# Side-chain recognition of a bacterial DUF5069 protein by a minibinder

The target was a DUF5069 domain-containing protein from bacteria.

Target sequence: MSYNPYDLTQHPPRSARVRLGGLVILPRMLDKCRATLIGKNGEYTYNCPLDKNVLDFLGVDADDLKTQVANGLGDGEILTWMLAHAKTPRAGHEIAAFSAFHEERAPSAVGGRARLSEYQSSTPAGAKREDIVGWFDVLDLDDHQSFGGKV

Starting binder sequence: HLVFADDPEDQLKAFNEILQFAVDGGADPDDSSEEFLEKVVKKYDLDIDNPLVQDNVADVWQWFQIVVVR

All structures here were computed, and every effect on binding is a prediction, not a measurement.

## The third helix and the C-terminus

Trial 1 made the binder substitutions Asp59Leu/Arg70Glu. Asp59, in the third helix, had hydrogen-bonded to the target loop at Ser108 and Ala109, and the terminal Arg70 had formed salt bridges with target Glu43 and Asp142. The pair was predicted to destabilize the complex severely and was dropped. No reliable binding arrangement emerged. Leucine lacks a hydrogen-bonding side chain and glutamate would face an acidic patch, so either could have been responsible.

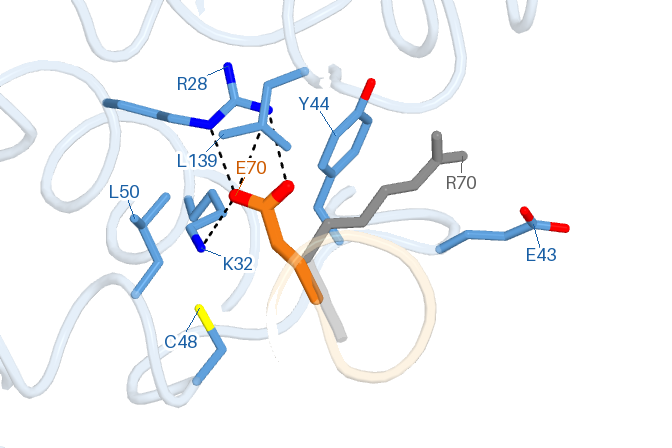
Arg70Glu near target Lys32, Glu43 and Tyr44, with the old side chain gray, the new one orange and target residues blue. Each close-up shows one of several predicted models, with close polar atoms joined by dashes; the text follows the consensus of the predictions, so the two can differ.

Trial 2 introduced Val67Ile/Arg70Lys. Val67 had rested against target Val138 and Asp142, beside the salt bridges of Arg70. The modelled interface improved, making this the best design so far. Ile67 also reached target Leu139, while Lys70 paired with target Asp142 and made a backbone hydrogen bond to target Lys32. Isoleucine's extra carbon probably covered the nonpolar surface better, although the substitutions were not tested separately.

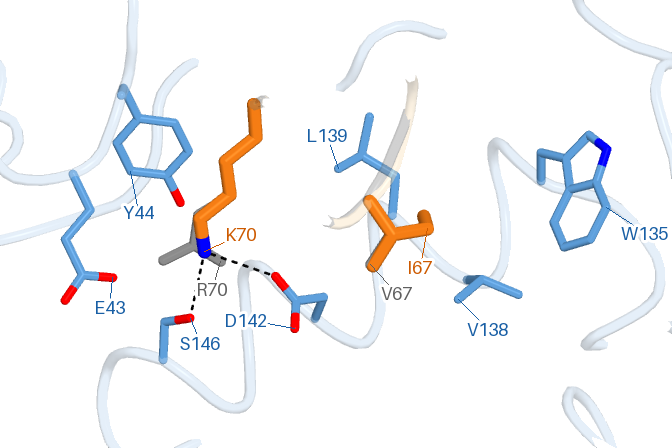
Val67Ile/Arg70Lys beside target Glu43, Val138, Leu139 and Asp142.

## The first helix and the binder's loops

Trial 3 tested Ala5Ser/Asp30Asn, both in loops. Ala5 had no lasting contact with the target, and Asp30 only grazed target Lys52. Predicted stability was essentially unchanged, and neither substitution was kept. Ser5 stayed clear and Asn30 still grazed the lysine, suggesting that little was at stake at either site.

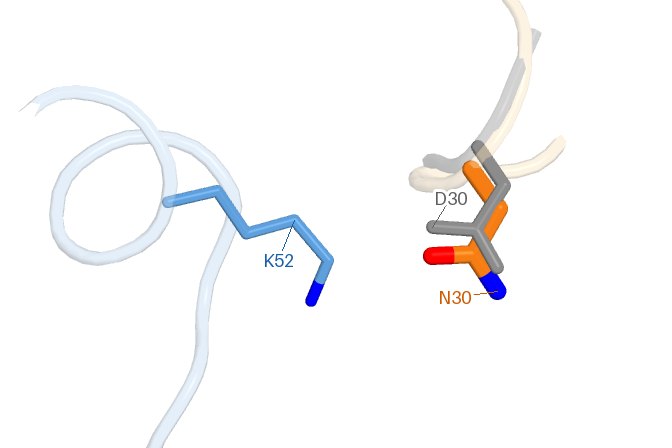
Asp30Asn beside target Lys52.

In trial 4, Gln11Gly/Trp61His replaced a first-helix glutamine lying against target Val110 and a third-helix tryptophan with no persistent target contact. The pair was predicted to stabilize the complex and was carried forward. Gly11 merely brushed target Val110 and Gly111, and His61 stayed off the interface. However, binder Asn56 now met target Ala109, and binder Asp59 gained a hydrogen bond to the backbone of target Gly112. The binder may have settled more snugly, though which substitution allowed this was unclear.

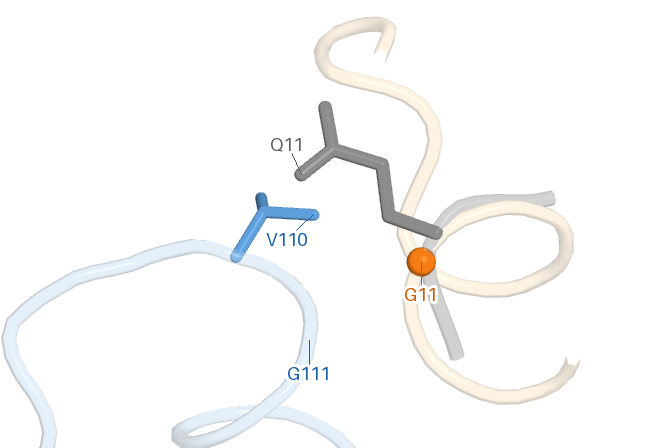
Gln11Gly next to target Val110 and Gly111.

Trial 5, Pro29Glu/Val69Leu, changed two loop residues that touched target Pro49. The modelled interface neither improved nor deteriorated, so the best design so far stood. Leu69 kept the proline contact. Glu29 formed a salt bridge with target Lys52 while binder Asp30 lost the one it had by then acquired, so one ion pair probably just replaced another.

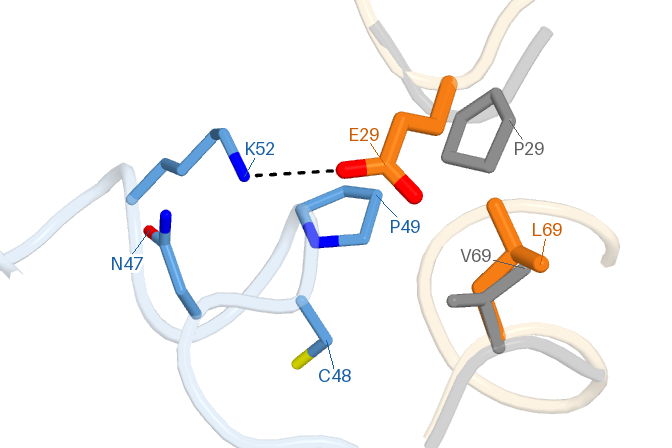
Pro29Glu/Val69Leu around target Cys48, Pro49 and Lys52.

Trial 6 combined Leu12Tyr/Asp59Trp. Leu12 had lain against target Ala114, Arg115 and Glu118, and Asp59 had hydrogen-bonded to the target backbone at Ser108, Ala109 and Gly112. The modelled interface deteriorated, and the variant was set aside. Both new rings reached target Tyr119, but the aspartate's hydrogen bonds were gone, and binder Phe15 left its seat on target Gly111, Gly112 and Arg115. The added bulk apparently displaced a close fit.

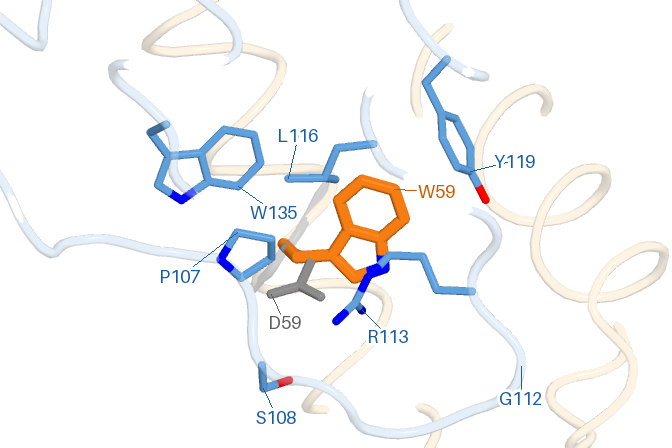
Asp59Trp among target Pro107, Ser108, Leu116, Tyr119 and Trp135.

Trial 7 made Asp30Asn/Val68Ile. Asp30 had held the salt bridge to target Lys52, whereas Val68, ending the third helix, had no regular target partner. No appreciable change in stability was predicted, and the pair was not adopted. Asn30 still touched the lysine and Ile68 remained uninvolved, which suggested that this salt bridge contributed little.

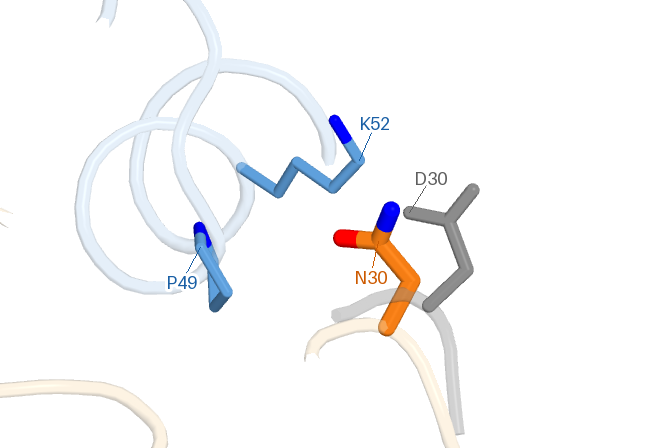
Asp30Asn near target Pro49 and Lys52.

## Around target Tyr44, Pro49 and Val110

Trial 8 examined Gln62Met/Lys70Ser. Gln62 had hydrogen-bonded to target Trp135, and the side chain of Lys70 had engaged target Glu43, Tyr44, Asp142 and Ser146. A large predicted destabilization ruled the pair out. Met62 touched target Arg105 and Trp135 without the hydrogen bond, Ser70 made only backbone hydrogen bonds, and binder Asp59 lost its bond to target Gly112. Losing polar contacts at several sites together was the likely cost.

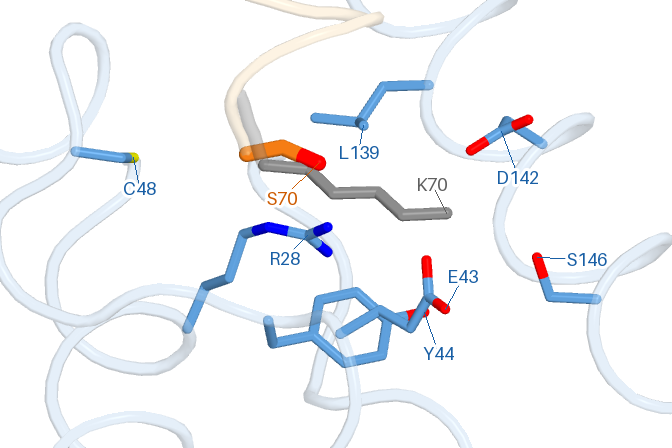
Lys70Ser facing target Glu43, Tyr44, Asp142 and Ser146.

Trial 9 brought in Leu19Phe/Val69Asn. Leu19, in the first helix, had scarcely reached target Arg115, and Val69 had sat against target Pro49. The substitutions were predicted to destabilize the complex and were discarded. Phe19 found no steady partner, Asn69 only skimmed the proline, and binder Asn16 lost its hydrogen bond to the arginine. That loss, or the poor match between a polar amide and a proline ring, could explain the result.

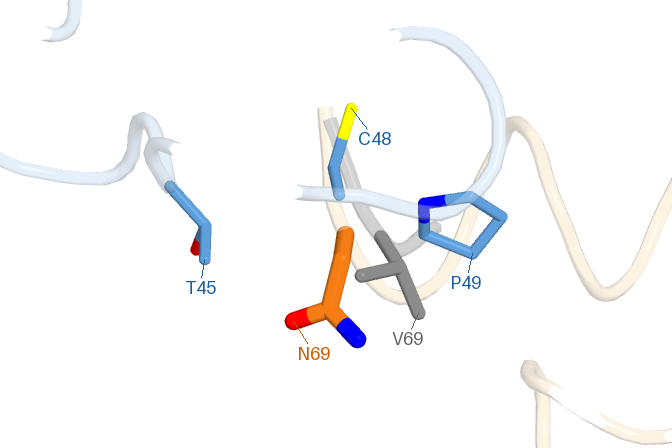
Val69Asn beside target Thr45, Cys48 and Pro49.

In trial 10, Gly11Tyr/Pro29Trp placed aromatic rings where glycine had brushed target Val110 and proline had touched target Pro49. The modelled interface fared about the same, and the best design so far was retained. Each ring lay against its predecessor's partner. Both sites seemed to have room to spare, so small size at position 11 was unlikely to explain trial 4 by itself.

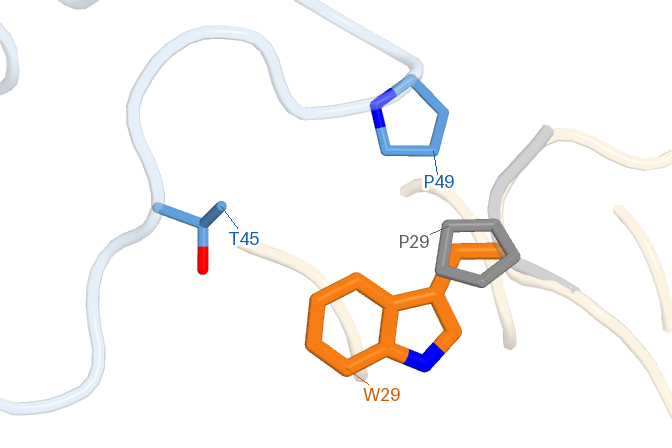
Pro29Trp near target Thr45 and Pro49.

Trial 11 paired Asp7Leu/Lys70Pro. The loop residue Asp7 had glanced off target Val110, while Lys70 had bridged target Glu43 and Asp142. Predicted stability held level, and neither change was taken up. Leu7 remained marginal. Pro70 gave up the salt bridges but touched target Tyr44 and made a backbone hydrogen bond with target Thr45. A positive charge here therefore appeared dispensable, and its loss alone could not account for trial 8.

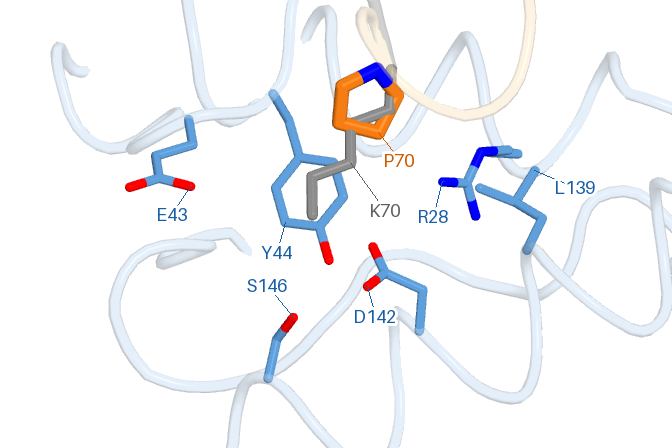
Lys70Pro among target Glu43, Tyr44 and Asp142.

Trial 12 tested Phe15Leu/Lys70Tyr. Phe15, in the first helix, had covered target Gly111, Gly112 and Arg115, and Lys70 had occupied the acidic patch beside target Tyr44. The modelled interface deteriorated sharply, and the pair was rejected. The binder could not be placed with confidence, leaving the new contacts unknown. Leucine may have covered the glycines less well than a flat ring, or tyrosine may have crowded the terminus.

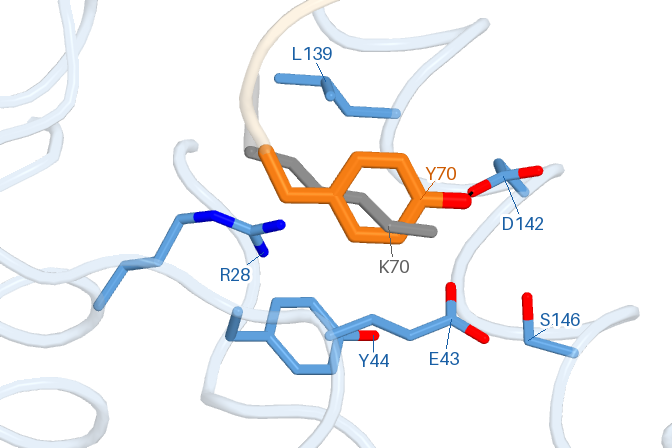
Lys70Tyr near target Glu43, Tyr44, Leu139 and Asp142.

Trial 13 made Ala5Thr/Pro8Ala near the binder's N-terminus. Both old residues had lightly touched target Val110, with Pro8 also skimming target Ala114. Predicted to stabilize the complex, the pair became part of the best design so far. The new residues remained just as peripheral, so their contacts did not explain the gain. Replacing proline may have altered how the first helix began, but threonine could also have contributed.

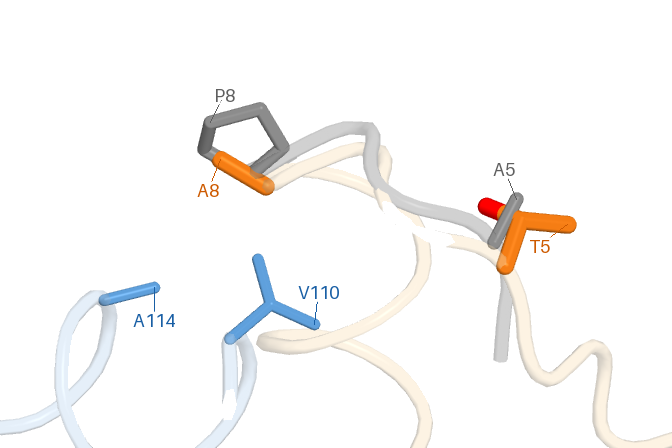
Ala5Thr/Pro8Ala beside target Val110 and Ala114.

## The surface around target Trp135

Trial 14 introduced Trp63Arg/Gln65Tyr into the third helix. Trp63 had nestled among target Arg115, Tyr119, Trp135 and Val138, and Gln65 had met target Pro49. The variant was predicted to destabilize the complex greatly and was not kept. Tyr65 preserved the proline contact, but Arg63 rested only on target Trp135 and lay close to the like charge of target Arg115. Lost aromatic packing and repulsion at position 63 were plausible causes, though Tyr65 could not be cleared.

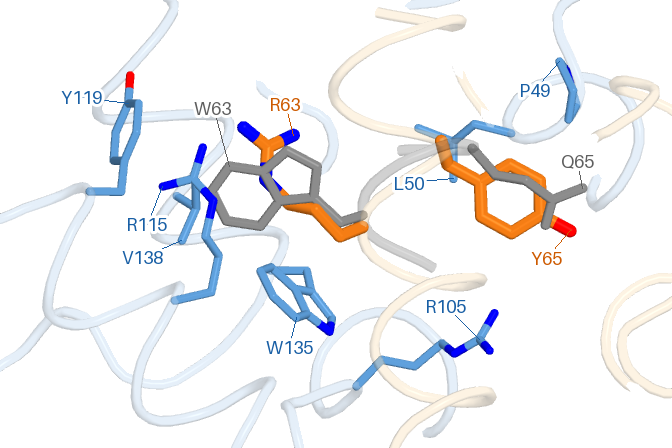
Trp63Arg/Gln65Tyr with target Pro49, Arg115, Tyr119, Trp135 and Val138.

In trial 15, Phe15Leu/Ile66Lys replaced the ring over target Gly111 and Gly112 and an isoleucine touching target Leu50 and Trp135. The modelled interface deteriorated badly, and the best design so far stayed in place. No dependable placement was found. Burying lysine against nonpolar residues would probably be costly, and Phe15Leu, shared with trial 12, was also suspect, although it was never tested alone.

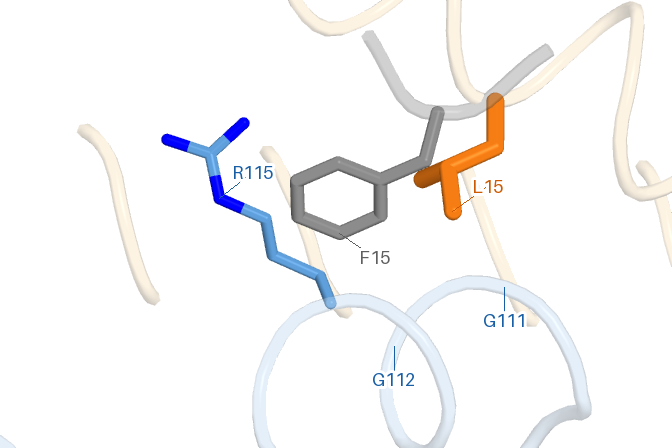
Phe15Leu by target Gly111, Gly112 and Arg115, with the variant superimposed on the earlier design's pose.

Trial 16 combined Ala8Leu/Ile67Val. Ala8 had grazed target Val110 and Ala114, and Ile67 had spanned target Val138 and Leu139. These changes were predicted to destabilize the complex and were left behind. Leu8 made fuller contact with target Val110, but Val67 no longer reached target Leu139. Together with trial 2, this pointed toward isoleucine at position 67 without isolating its effect.

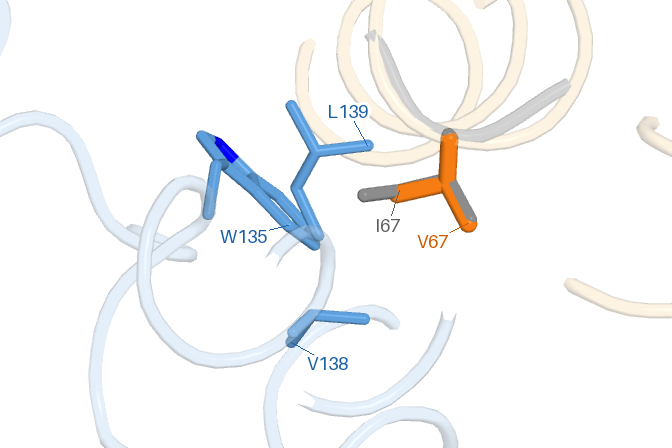
Ile67Val against target Trp135, Val138 and Leu139.

Trial 17 examined Gln62Met/Val69Met. Gln62 had hydrogen-bonded to target Trp135, and Val69 had touched target Cys48 and Pro49. The modelled interface deteriorated, and neither methionine was retained. Met62 again traded the hydrogen bond for contact with target Arg105, while Met69 kept the proline but lost the cysteine. As in trial 8, a thioether seemed a poor replacement for the amide, though the accompanying substitution may have shared the cost.

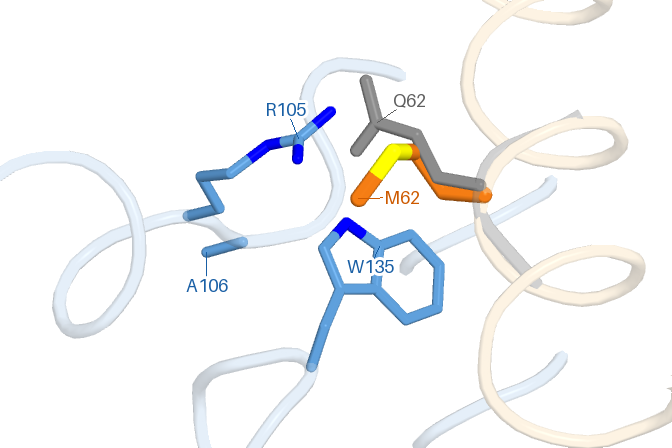
Gln62Met near target Arg105, Ala106 and Trp135.

## The interface as a whole

The best design overall came from trial 13 and carried Ala5Thr/Pro8Ala/Gln11Gly/Trp61His/Val67Ile/Arg70Lys. Its interface was modelled with confidence, and its complex was predicted to be far more stable than that of the starting binder.

Final binder sequence: HLVFTDDAEDGLKAFNEILQFAVDGGADPDDSSEEFLEKVVKKYDLDIDNPLVQDNVADVHQWFQIIVVK

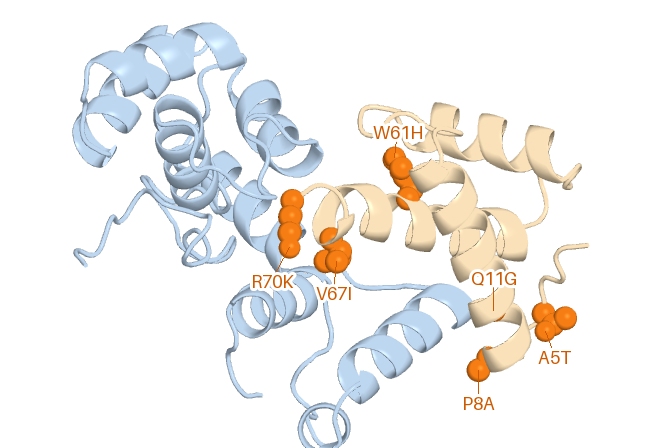
The final complex, with the target pale blue, the binder pale orange and side chains that differ from the start as orange spheres.

Along the target stretch from Pro107 to Arg115, the predictions favored a binder with Asp59 and Asn56 hydrogen-bonding to the backbone, the flat ring of Phe15 over the glycines, and Leu12 and Asn16 beside the arginine. Around target Trp135, they favored the amide of Gln62, the large aromatic of Trp63 and the branched nonpolar side chains of Ile66 and Ile67. Valine or leucine at binder position 69 suited target Pro49, and lysine or proline served at position 70, while binder positions 11, 29 and 30 tolerated varied chemistry.

Because substitutions came in pairs, each individual preference remained an inference. The predictions disfavored variants that put hydrophobic residues at binder positions 59 or 62, positive charges at 63 or 66, leucine at 15, asparagine at 69, or glutamate, serine or tyrosine at 70.